# Reshaping a Nanobody Against a DUF3006 Domain, Round by Round

The target is a DUF3006 domain-containing protein from Clostridiaceae.

Target sequence: MKGVVDRIEGNMVVVVLDDEQVVEINIDDFEDKVKEGDVVFKRCLKWAVDYKETEKRKETVEKYLDLFEE

Starting nanobody, numbered sequentially along the chain: QVQLQESGGGLVQAGGSLRLSCAASGITISKNLLAWYRQTPGKQRERIAIIFLPYFKELVDSVKGRFTISRDDAKNTMYLQMNSLIPEDTAVYYCNLLDVQSPYGGQFWGRGTQVTVSS

Co-folded model of the target and the binder:
């Protein structure tokens, strides 16, 4: 299970999964400090941040946006 | 024909909040890349937030923690929640859509909405 953090409301981390389902995860169930826009995945009973994928997607989106620059 | 219409701008005191809306017609927002830009007079427009879920979401450092970007796919509308506003946030805010569903993709802009933050 993998997705992107949509928002954090108090203890609730809202994640939009790759299949577009929306799940609400307690912030205490994360192994890492999590922020909006992080790519996250479920590992056993906890969730973790995929820092490499997070940066890769940023680079991909920025490259795509450069096609429309001017 | 694709149209983007911003609303929700206005005058607000520093420390206040506004919510901007961008209603889209003629194109579905849920599978496309959406962004908020802002522009002050005499400066280049700057991108401040992107939403391309489930793939990517980002806000620039100057607004991170104060602004939140979201969308409501049922209403085909994107939002920008702006909290803890400061005078430096004064600008015309534009919504932008990149059509990623077509090989010839298009870029579409709204007309903008003025946000003025007074001290």
């Amino acid at each position: 299970m993998k997705g992107v953090v949509d928002r954090i409301e108090g203890n609730m981390v809202v994640v939009v999964l790759d299949d577009e389902q929306v799940v609400e995860i307690n912030i205490d169930d994360f192994e890492d400090k999590v922020k909006e826009g992080d790519v996250v995945f479920k590992r056993c009973l906890k969730w973790a941040v995929d820092y490499k994928e997070t940066e890769k997607r940023k680079e991909t989106v920025e490259k795509y946006l450069d096609l429309f620059e001017e | 024909q694709v149209q983007l219409q911003e609303s929700g701008g206005g005058l607000v005191q520093a420390g206040g909040s506004l919510r901007l809306s961008c209603a889209a017609s003629g194109i579905t927002i849920s599978k496309n890349l959406l962004a908020w830009y802002r522009q002050t007079p005499g400066k280049q427009r700057e991108r401040i937030a992107i939403i391309f879920l489930p793939y990517f979401k980002e806000l620039v450092d100057s607004v991170k923690g104060r602004f939140t970007i979201s969308r409501d796919d049922a209403k085909n509308t994107m939002y920008l929640q702006m909290n803890s506003l400061i005078p430096e946030d004064t600008a015309v805010y534009y919504c932008n859509l990149l059509d990623v569903q077509s090989p010839y993709g298009g870029q579409f802009w709204g007309r903008g909405t003025q946000v003025t933050v007074s001290s």

Structures and outcomes alike were computed, not measured: each effect came from comparing how a structure prediction model scored the interfaces of two designs.

## 1. Tyr55 to Asn, with Asp99 to Asn

Predicted effect on affinity, Tyr55 to Asn together with Asp99 to Asn: strongly detrimental. The running best stayed as it was.

Tyr55 sits in the binder's second CDR loop. In the starting design its side chain lay against the target's Arg57, Thr60 and Val61, and its backbone hydrogen-bonded to Arg57. Asp99, in the third CDR loop, only grazed the target's Tyr64. With both substitutions in place, the model could not settle either asparagine against the target. A likely reason is that asparagine is too small and polar to replace the broad tyrosine ring, though this pair alone cannot separate the two changes.

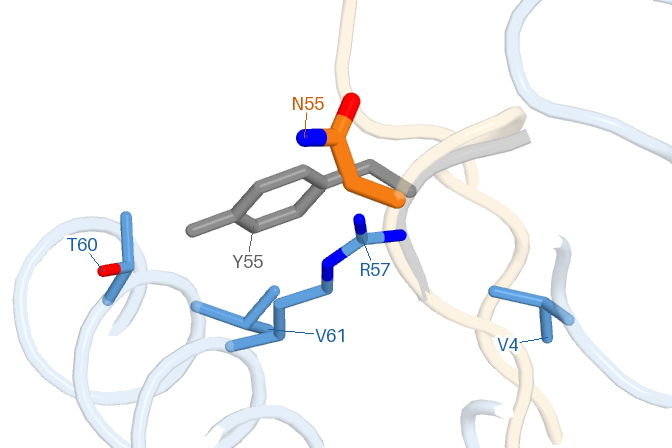
Close-up of Tyr55 to Asn, with the old side chain in gray, the new one in orange and the target's Val4, Arg57, Thr60 and Val61 in blue. Throughout, dashed lines are the polar contacts of just the one model drawn; only those that persist from model to model count as bonds in the text.

## 2. Ile50 to Val, with Leu53 to Tyr

The predicted effect of Ile50 to Val and Leu53 to Tyr on binding was strongly detrimental, so neither substitution was carried forward.

Both positions belong to the second CDR loop. Ile50 made only light contact with the target's Val61 and Leu65, and Val50 did the same. Leu53 had rested on the target's Val4, whereas Tyr53 found no lasting partner. Elsewhere, the binder's Leu33 gained contact with the target's Val61 and Tyr64, but the binder's Glu58 lost its contact with Lys58, and the binder's Asp73 came close to Glu20, another negative charge. The lost contact with Val4 suggests that the larger, more polar tyrosine suited this spot less well than leucine, but the shared round leaves the blame unassigned.

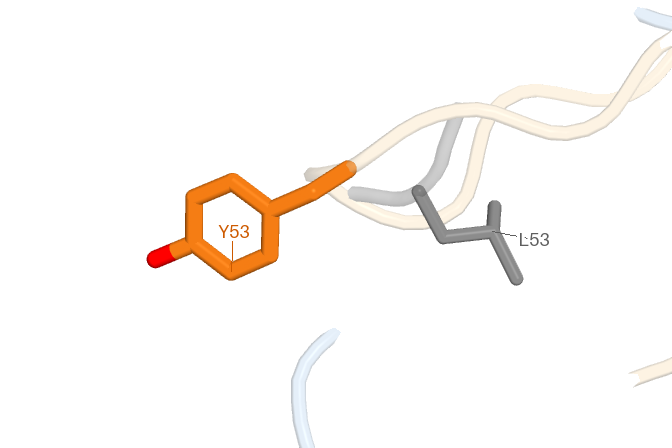
Close-up of Leu53 to Tyr, with the old binder laid onto the new pose and no target residue close enough to be drawn.

## 3. Leu98 to Val, with Val100 to Arg

The model said that Leu98 to Val with Val100 to Arg left the interface with the target about as strong as before. The running best was kept.

Both residues lie in the third CDR loop. Leu98 had covered the target's Leu65 and Phe68; Val98 touched Tyr64 and Phe68 instead. Val100 had leaned on Tyr64, and Arg100 still did. The binder's Tyr55 lost its contact with Thr60. Since most of the greasy contact in this area survived in some form, a nearly unchanged prediction is plausible, although opposite effects from the two substitutions could also have cancelled.

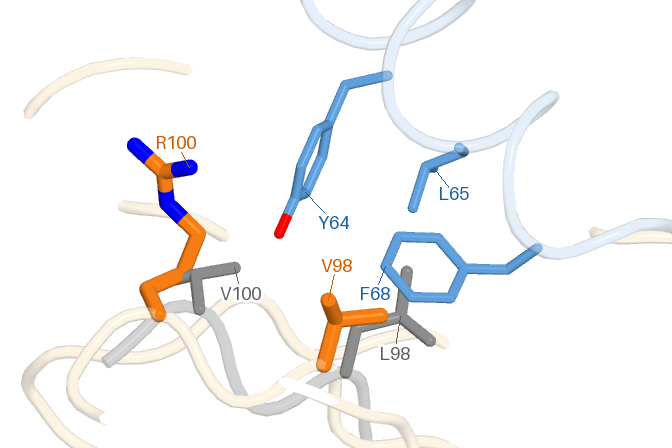
Close-up of Leu98 to Val and Val100 to Arg, with the target's Tyr64, Leu65 and Phe68.

## 4. Phe56 to Ile, with Leu59 to Thr

Predicted effect on affinity, Phe56 to Ile together with Leu59 to Thr: strongly detrimental. Both were dropped.

Phe56, in the second CDR loop, had spread over the target's Arg57, Lys58 and Val61. Leu59, a little further along, only brushed Glu36. In the variant, neither new side chain was placed with any confidence. Isoleucine is hydrophobic like phenylalanine but has no aromatic ring, so the loss may reflect a need for a flat, wide surface over Arg57 and Lys58. Thr59 may have contributed too.

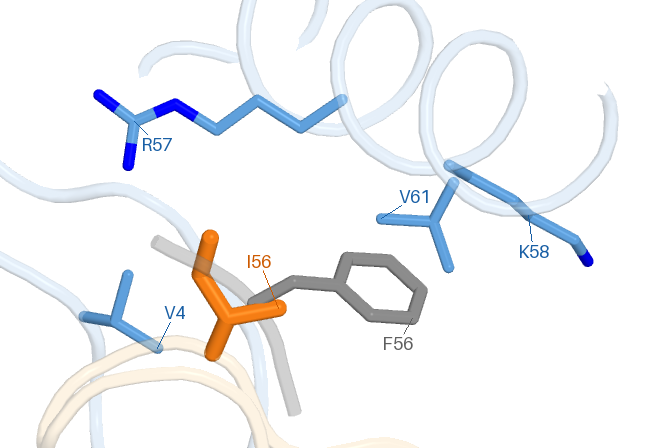
Close-up of Phe56 to Ile, with the variant laid onto the earlier design's pose beside the target's Val4, Arg57, Lys58 and Val61.

## 5. Leu33 to Ile, with Leu98 to Trp

The predicted effect of Leu33 to Ile and Leu98 to Trp on binding was detrimental, and the running best did not change.

Leu33 is in the first CDR loop, where it met the target's Leu65. Ile33 kept that contact and added Tyr64. In the third loop, Trp98 covered the same two residues as Leu98 had, Leu65 and Phe68. The binder's Ile50 also gained contact with Val61, while Tyr55 lost Thr60. On contacts alone this looks like an even trade, so they do not explain the decline. One possibility is that the bulk of tryptophan strained its surroundings.

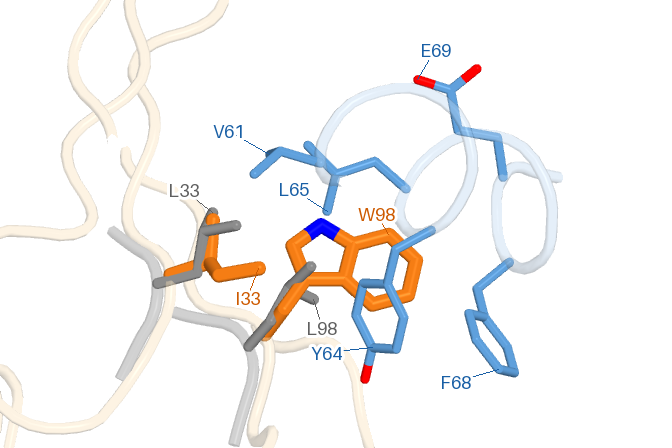
Close-up of Leu33 to Ile and Leu98 to Trp, with the target's Val61, Tyr64, Leu65, Phe68 and Glu69.

## 6. Phe56 to Tyr, with Leu59 to Ile

The model said that Phe56 to Tyr with Leu59 to Ile strengthened the interface with the target. This design became the new running best, and both substitutions were carried forward.

Tyr56 held the same three target residues as Phe56 had: Arg57, Lys58 and Val61. Ile59 brushed Glu36 just as Leu59 had. The prediction improved even though the binder's Glu58 lost its salt bridge and its contact with the target's Lys58. Tyrosine keeps the aromatic ring and adds a polar hydroxyl, which may suit a surface that mixes charged and greasy residues. The two substitutions were never separated, so the credit is shared.

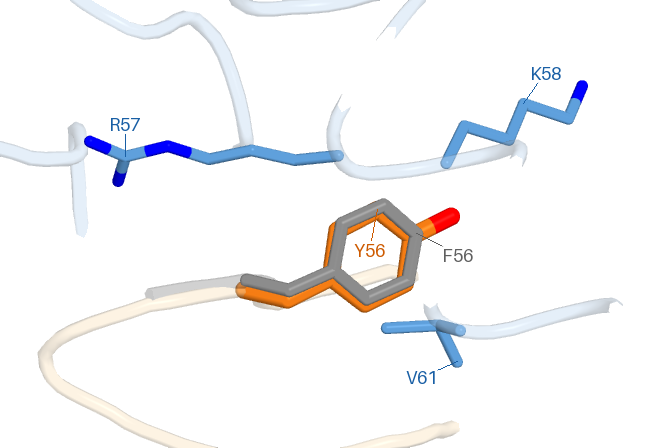
Close-up of Phe56 to Tyr, with the target's Arg57, Lys58 and Val61.

## 7. Pro54 to Glu

Predicted effect on affinity, Pro54 to Glu: strongly detrimental. Pro54 was retained.

This second-loop proline had rested against the target's Asp18 and Glu20. Glu54 shifted to Val16 and Glu20, which set its negative charge near that of Glu20. The binder's Leu53 lost Val4 and Tyr55 lost Val61, while Ile50 gained Val61. Repulsion between like charges is the probable cause: this edge of the target is acidic, and an uncharged proline does not provoke it.

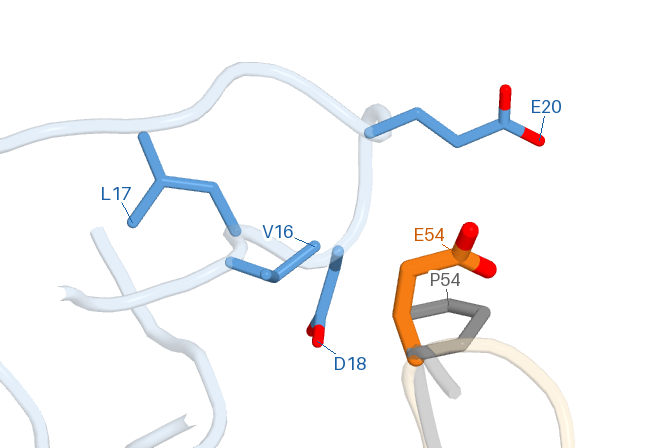
Close-up of Pro54 to Glu, with the target's Val16, Leu17, Asp18 and Glu20.

## 8. Lys57 to Phe

The predicted effect of Lys57 to Phe on binding was strongly detrimental. The running best kept its lysine.

Lys57, also in the second loop, had formed salt bridges with the target's Asp6 and Glu36, and its side chain hydrogen-bonded to the backbone of Asp6. Phe57 had none of these interactions and lay against Gly37 instead. The inference is simple: a neutral ring cannot answer two negative charges as a lysine can.

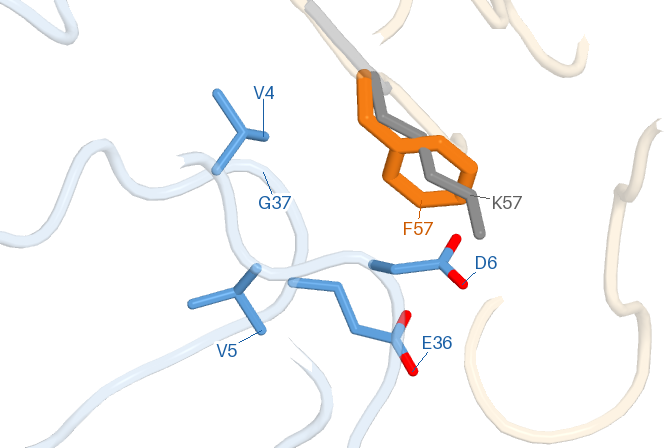
Close-up of Lys57 to Phe, with the target's Val4, Val5, Asp6, Glu36 and Gly37.

## 9. Tyr56 to Asn

The model said that Tyr56 to Asn greatly weakened the interface with the target, so Tyr56 stayed.

Tyr56 had covered the target's Arg57, Lys58 and Val61; Asn56 reached only Val61. Several neighbors made up some ground, with the binder's Ile50 gaining Val61 and Leu65 and Glu58 regaining contact with Lys58, but Lys57 lost its contact with Glu36. This substitution was made alone, so the predicted loss belongs to position 56. Asparagine is polar but has no ring, which suggests that polarity by itself is not enough here.

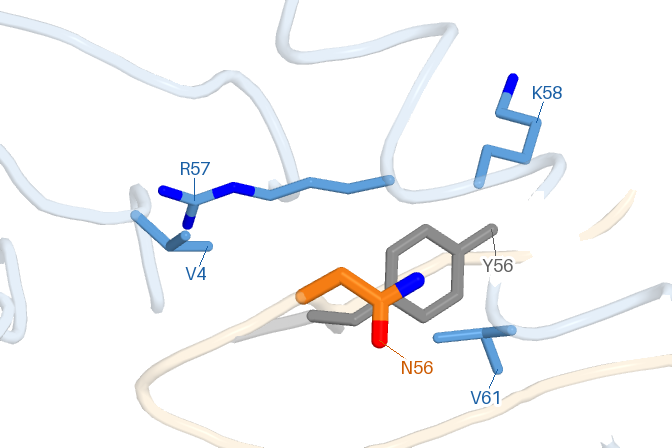
Close-up of Tyr56 to Asn, with the target's Val4, Arg57, Lys58 and Val61.

## 10. Leu98 to Gly

Predicted effect on affinity, Leu98 to Gly: beneficial. It joined Tyr56 and Ile59 in the new running best.

Leu98 had lain against the target's Leu65 and Phe68. Gly98, with no side chain beyond a hydrogen, just skimmed Phe68. The gain is therefore not explained by the contacts, which became fewer. Perhaps removing the bulk let the third CDR loop settle more comfortably, but the model's pose does not prove it.

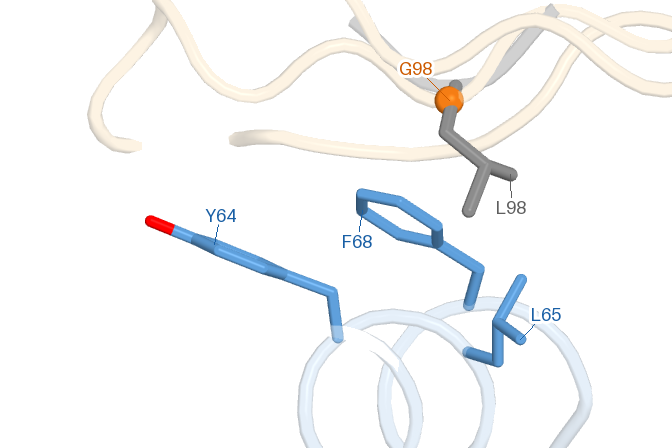
Close-up of Leu98 to Gly, with the target's Tyr64, Leu65 and Phe68.

## 11. Leu53 to Pro, with Gly106 to Ile

The predicted effect of Leu53 to Pro and Gly106 to Ile on binding was strongly detrimental. Neither was kept.

In the running best, Leu53 touched both Val4 and Val16 of the target. Pro53 held on to neither. In the third CDR loop, Gly106 lightly touched Phe68, and so did Ile106. A new hydrogen bond between the binder's Tyr55 and the target's Thr60 did not rescue the prediction. Losing leucine's greasy contact with the two valines is a likely contributor, though Ile106 cannot be cleared by this round.

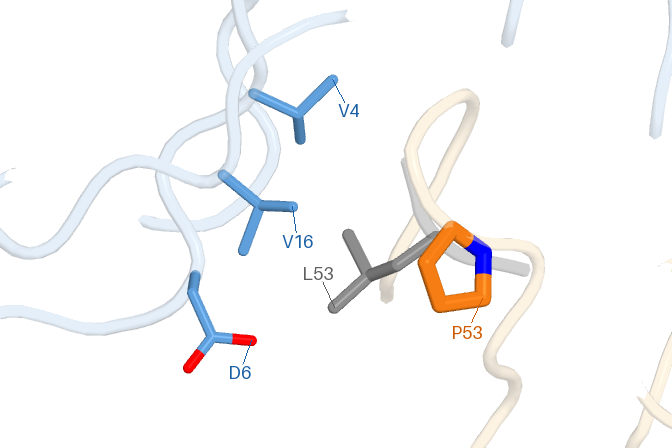
Close-up of Leu53 to Pro, with the target's Val4, Asp6 and Val16.

## 12. Tyr56 to Gln, with Gln107 to Arg

The model said that Tyr56 to Gln with Gln107 to Arg greatly weakened the interface with the target. The running best stood.

Tyr56 had its usual place over the target's Arg57, Lys58 and Val61. Gln107, in the third loop, lay against Phe68, and its side chain hydrogen-bonded to that residue's backbone. Neither replacement was placed reliably. Glutamine is longer than asparagine but still has no ring, so this result fits the idea that position 56 needs an aromatic side chain. How much Arg107 added is unknown.

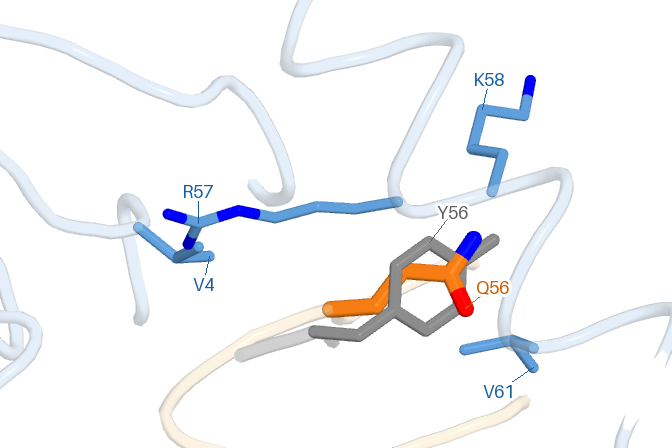
Close-up of Tyr56 to Gln, with the target's Val4, Arg57, Lys58 and Val61.

## 13. Leu33 to Pro, with Gly98 to Ser

Predicted effect on affinity, Leu33 to Pro together with Gly98 to Ser: strongly detrimental. Both were set aside.

Leu33 had rested on the target's Val61 and Leu65; Pro33 met only Tyr64. The side chain of Ser98 gained a hydrogen bond to the backbone of Tyr64. Ile50 picked up Val61 and Leu65, and Glu58 regained its salt bridge with Lys58, but Gln107 lost its hydrogen bond to Phe68. The loss may stem from proline, which is less greasy than leucine and stiffens the chain, but the pairing leaves this open.

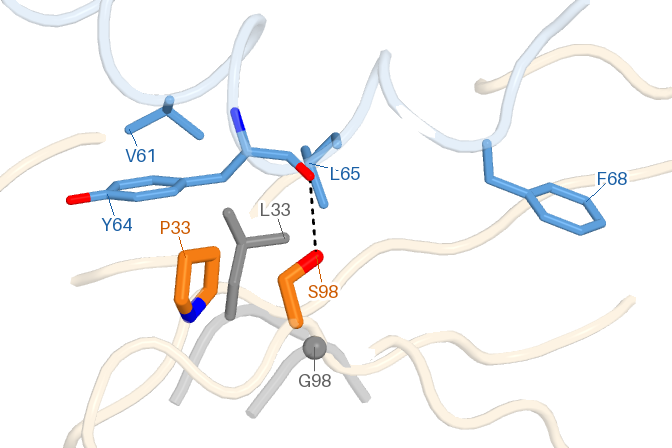
Close-up of Leu33 to Pro and Gly98 to Ser, with the target's Val61, Tyr64, Leu65 and Phe68.

## 14. Ile50 to Phe

The predicted effect of Ile50 to Phe on binding was strongly detrimental, and Ile50 was retained.

Ile50 had only light contact with the target's Val61 and Leu65. Phe50 had no dependable position at all. As a single substitution, it shows that the model tolerated phenylalanine poorly here. The probable reason is size: a large ring may not fit where isoleucine already sits close to the target.

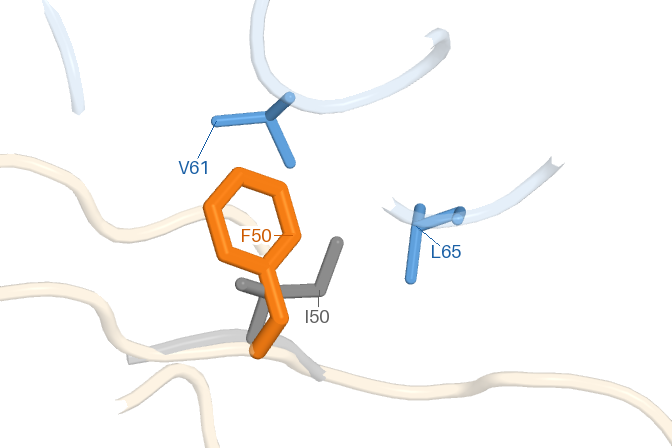
Close-up of Ile50 to Phe, with the variant laid onto the earlier design's pose beside the target's Val61 and Leu65.

## 15. Gly98 to Val, with Gln107 to Glu

The model said that Gly98 to Val with Gln107 to Glu weakened the interface with the target. The running best was unchanged.

Val98 made fuller contact with the target's Phe68 than Gly98 had. Glu107 stayed against Phe68 but lost the hydrogen bond that Gln107's side chain had made to its backbone. Ile50 gained Val61. The missing hydrogen bond may have played a part, but the contacts do not show which substitution did the harm.

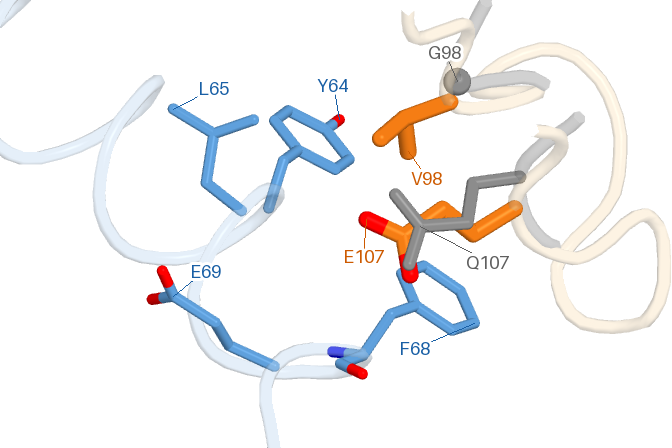
Close-up of Gly98 to Val and Gln107 to Glu, with the target's Tyr64, Leu65, Phe68 and Glu69.

## 16. Phe52 to Glu, with Gly98 to Ser

Predicted effect on affinity, Phe52 to Glu together with Gly98 to Ser: essentially none. The running best was kept.

Phe52, in the second loop, only skimmed the target's Val61, and Glu52 did likewise. Ser98 now lay against Tyr64. The binder's Leu53 gained Asp6 and Glu58 regained its salt bridge with Lys58, while Tyr55 lost Thr60 and Gln107 lost its hydrogen bond to Phe68. These gains and losses may roughly have balanced. Because Ser98 was tolerated here, Pro33 looks the likelier culprit in round 13.

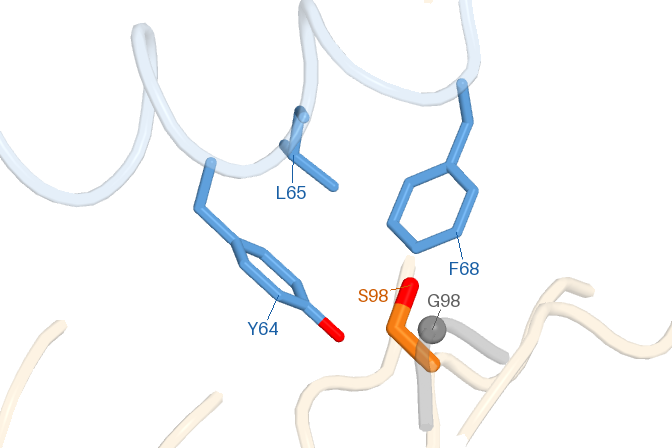
Close-up of Gly98 to Ser, with the target's Tyr64, Leu65 and Phe68.

## 17. Gly106 to Ser

The predicted effect of Gly106 to Ser on binding was neutral, and Gly106 remained in the running best.

Gly106 had made slight contact with the target's Phe68, and Ser106 did the same. Serine is small, so it probably changed little at the rim of the interface.

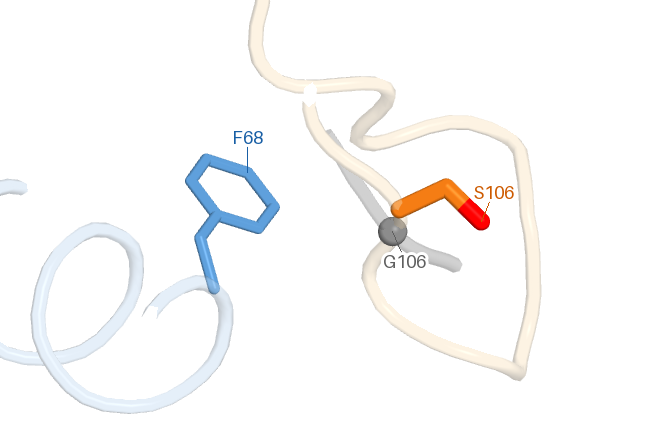
Close-up of Gly106 to Ser, with the target's Phe68.

## 18. Tyr55 to Asn

The model said that Tyr55 to Asn greatly weakened the interface with the target. Tyr55 was kept.

This repeated half of round 1, now alone and in the improved design. Tyr55 had again lain over the target's Arg57, Thr60 and Val61, with its backbone hydrogen-bonded to Arg57, and Asn55 again could not be placed confidently. The substitution is therefore enough to cause a large predicted loss without any change at Asp99, consistent with a need for tyrosine's broad ring.

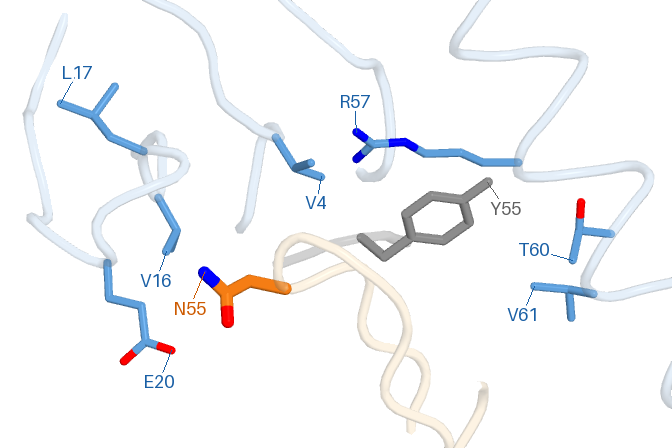
Close-up of Tyr55 to Asn, with the target's Val4, Val16, Leu17, Glu20, Arg57, Thr60 and Val61.

## 19. Phe52 to Tyr, with Leu53 to Asn

Predicted effect on affinity, Phe52 to Tyr together with Leu53 to Asn: strongly detrimental. Neither was adopted.

Phe52 had only grazed the target's Val61, while Leu53 had rested on Val4 and Val16. Neither new residue was positioned with confidence. Polar asparagine is a poor match for two valines, which may account for much of the loss, but Tyr52 was never tested alone.

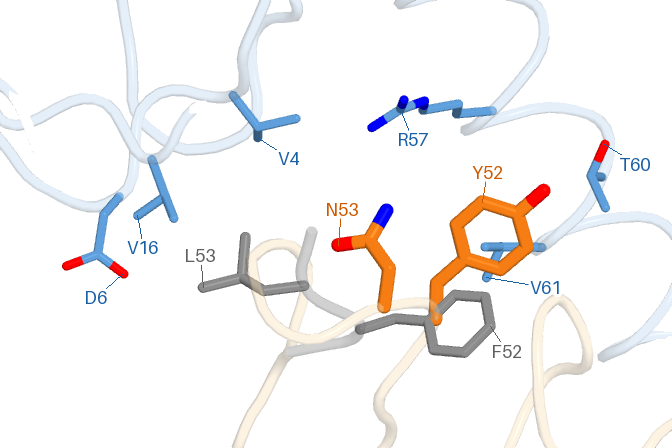
Close-up of Phe52 to Tyr and Leu53 to Asn, with the target's Val4, Asp6, Val16, Arg57, Thr60 and Val61.

## The final design

The overall best was the design from round 10, which differs from the start by Phe56 to Tyr, Leu59 to Ile and Leu98 to Gly. It was predicted to bind better than the starting nanobody, with a confidently modelled interface.

Final sequence: QVQLQESGGGLVQAGGSLRLSCAASGITISKNLLAWYRQTPGKQRERIAIIFLPYYKEIVDSVKGRFTISRDDAKNTMYLQMNSLIPEDTAVYYCNLGDVQSPYGGQFWGRGTQVTVSS

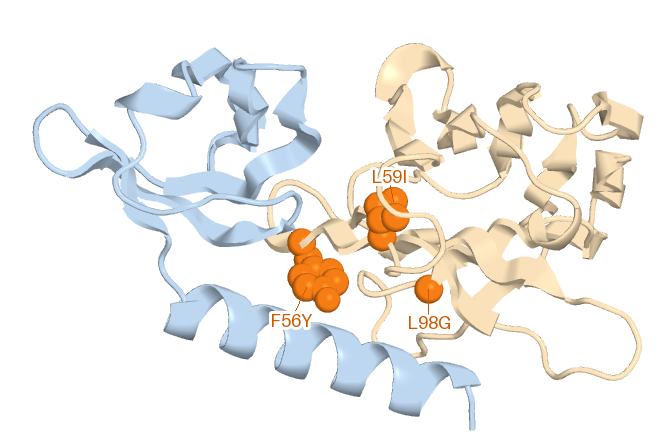
The whole final complex, with the target in pale blue, the binder in pale orange and the side chains that differ from the start as orange spheres.

## What this target wants from a binder

The predictions favor a binder whose second CDR loop does most of the work. Position 55 calls for tyrosine over the target's Arg57, Thr60 and Val61; asparagine failed there even alone. Position 56 calls for an aromatic side chain over Arg57, Lys58 and Val61. Tyrosine came with an improvement, shared with Ile59, while isoleucine, asparagine and glutamine all accompanied large losses.

Position 57 favors a positive charge facing Asp6 and Glu36, and phenylalanine was a poor substitute. Position 54 favors proline beside Asp18 and Glu20, where a negative charge should be avoided. Position 53 appears to want leucine against Val4 and Val16, since tyrosine, proline and asparagine all came with large losses, though always alongside another substitution. Position 50 favors isoleucine over bulky phenylalanine; valine remains uncertain because it was tried only with Tyr53.

In the first loop, leucine at position 33 is the safest choice near Val61 and Leu65, but its replacements were never tested alone. In the third loop, position 98 favors glycine, even though larger residues there make more contact. Gln107 is worth keeping beside Phe68, with less certainty, and position 106 tolerates serine. The broader lesson is that more contact did not always mean a better prediction: matching charge, ring and size to each patch of the target mattered more.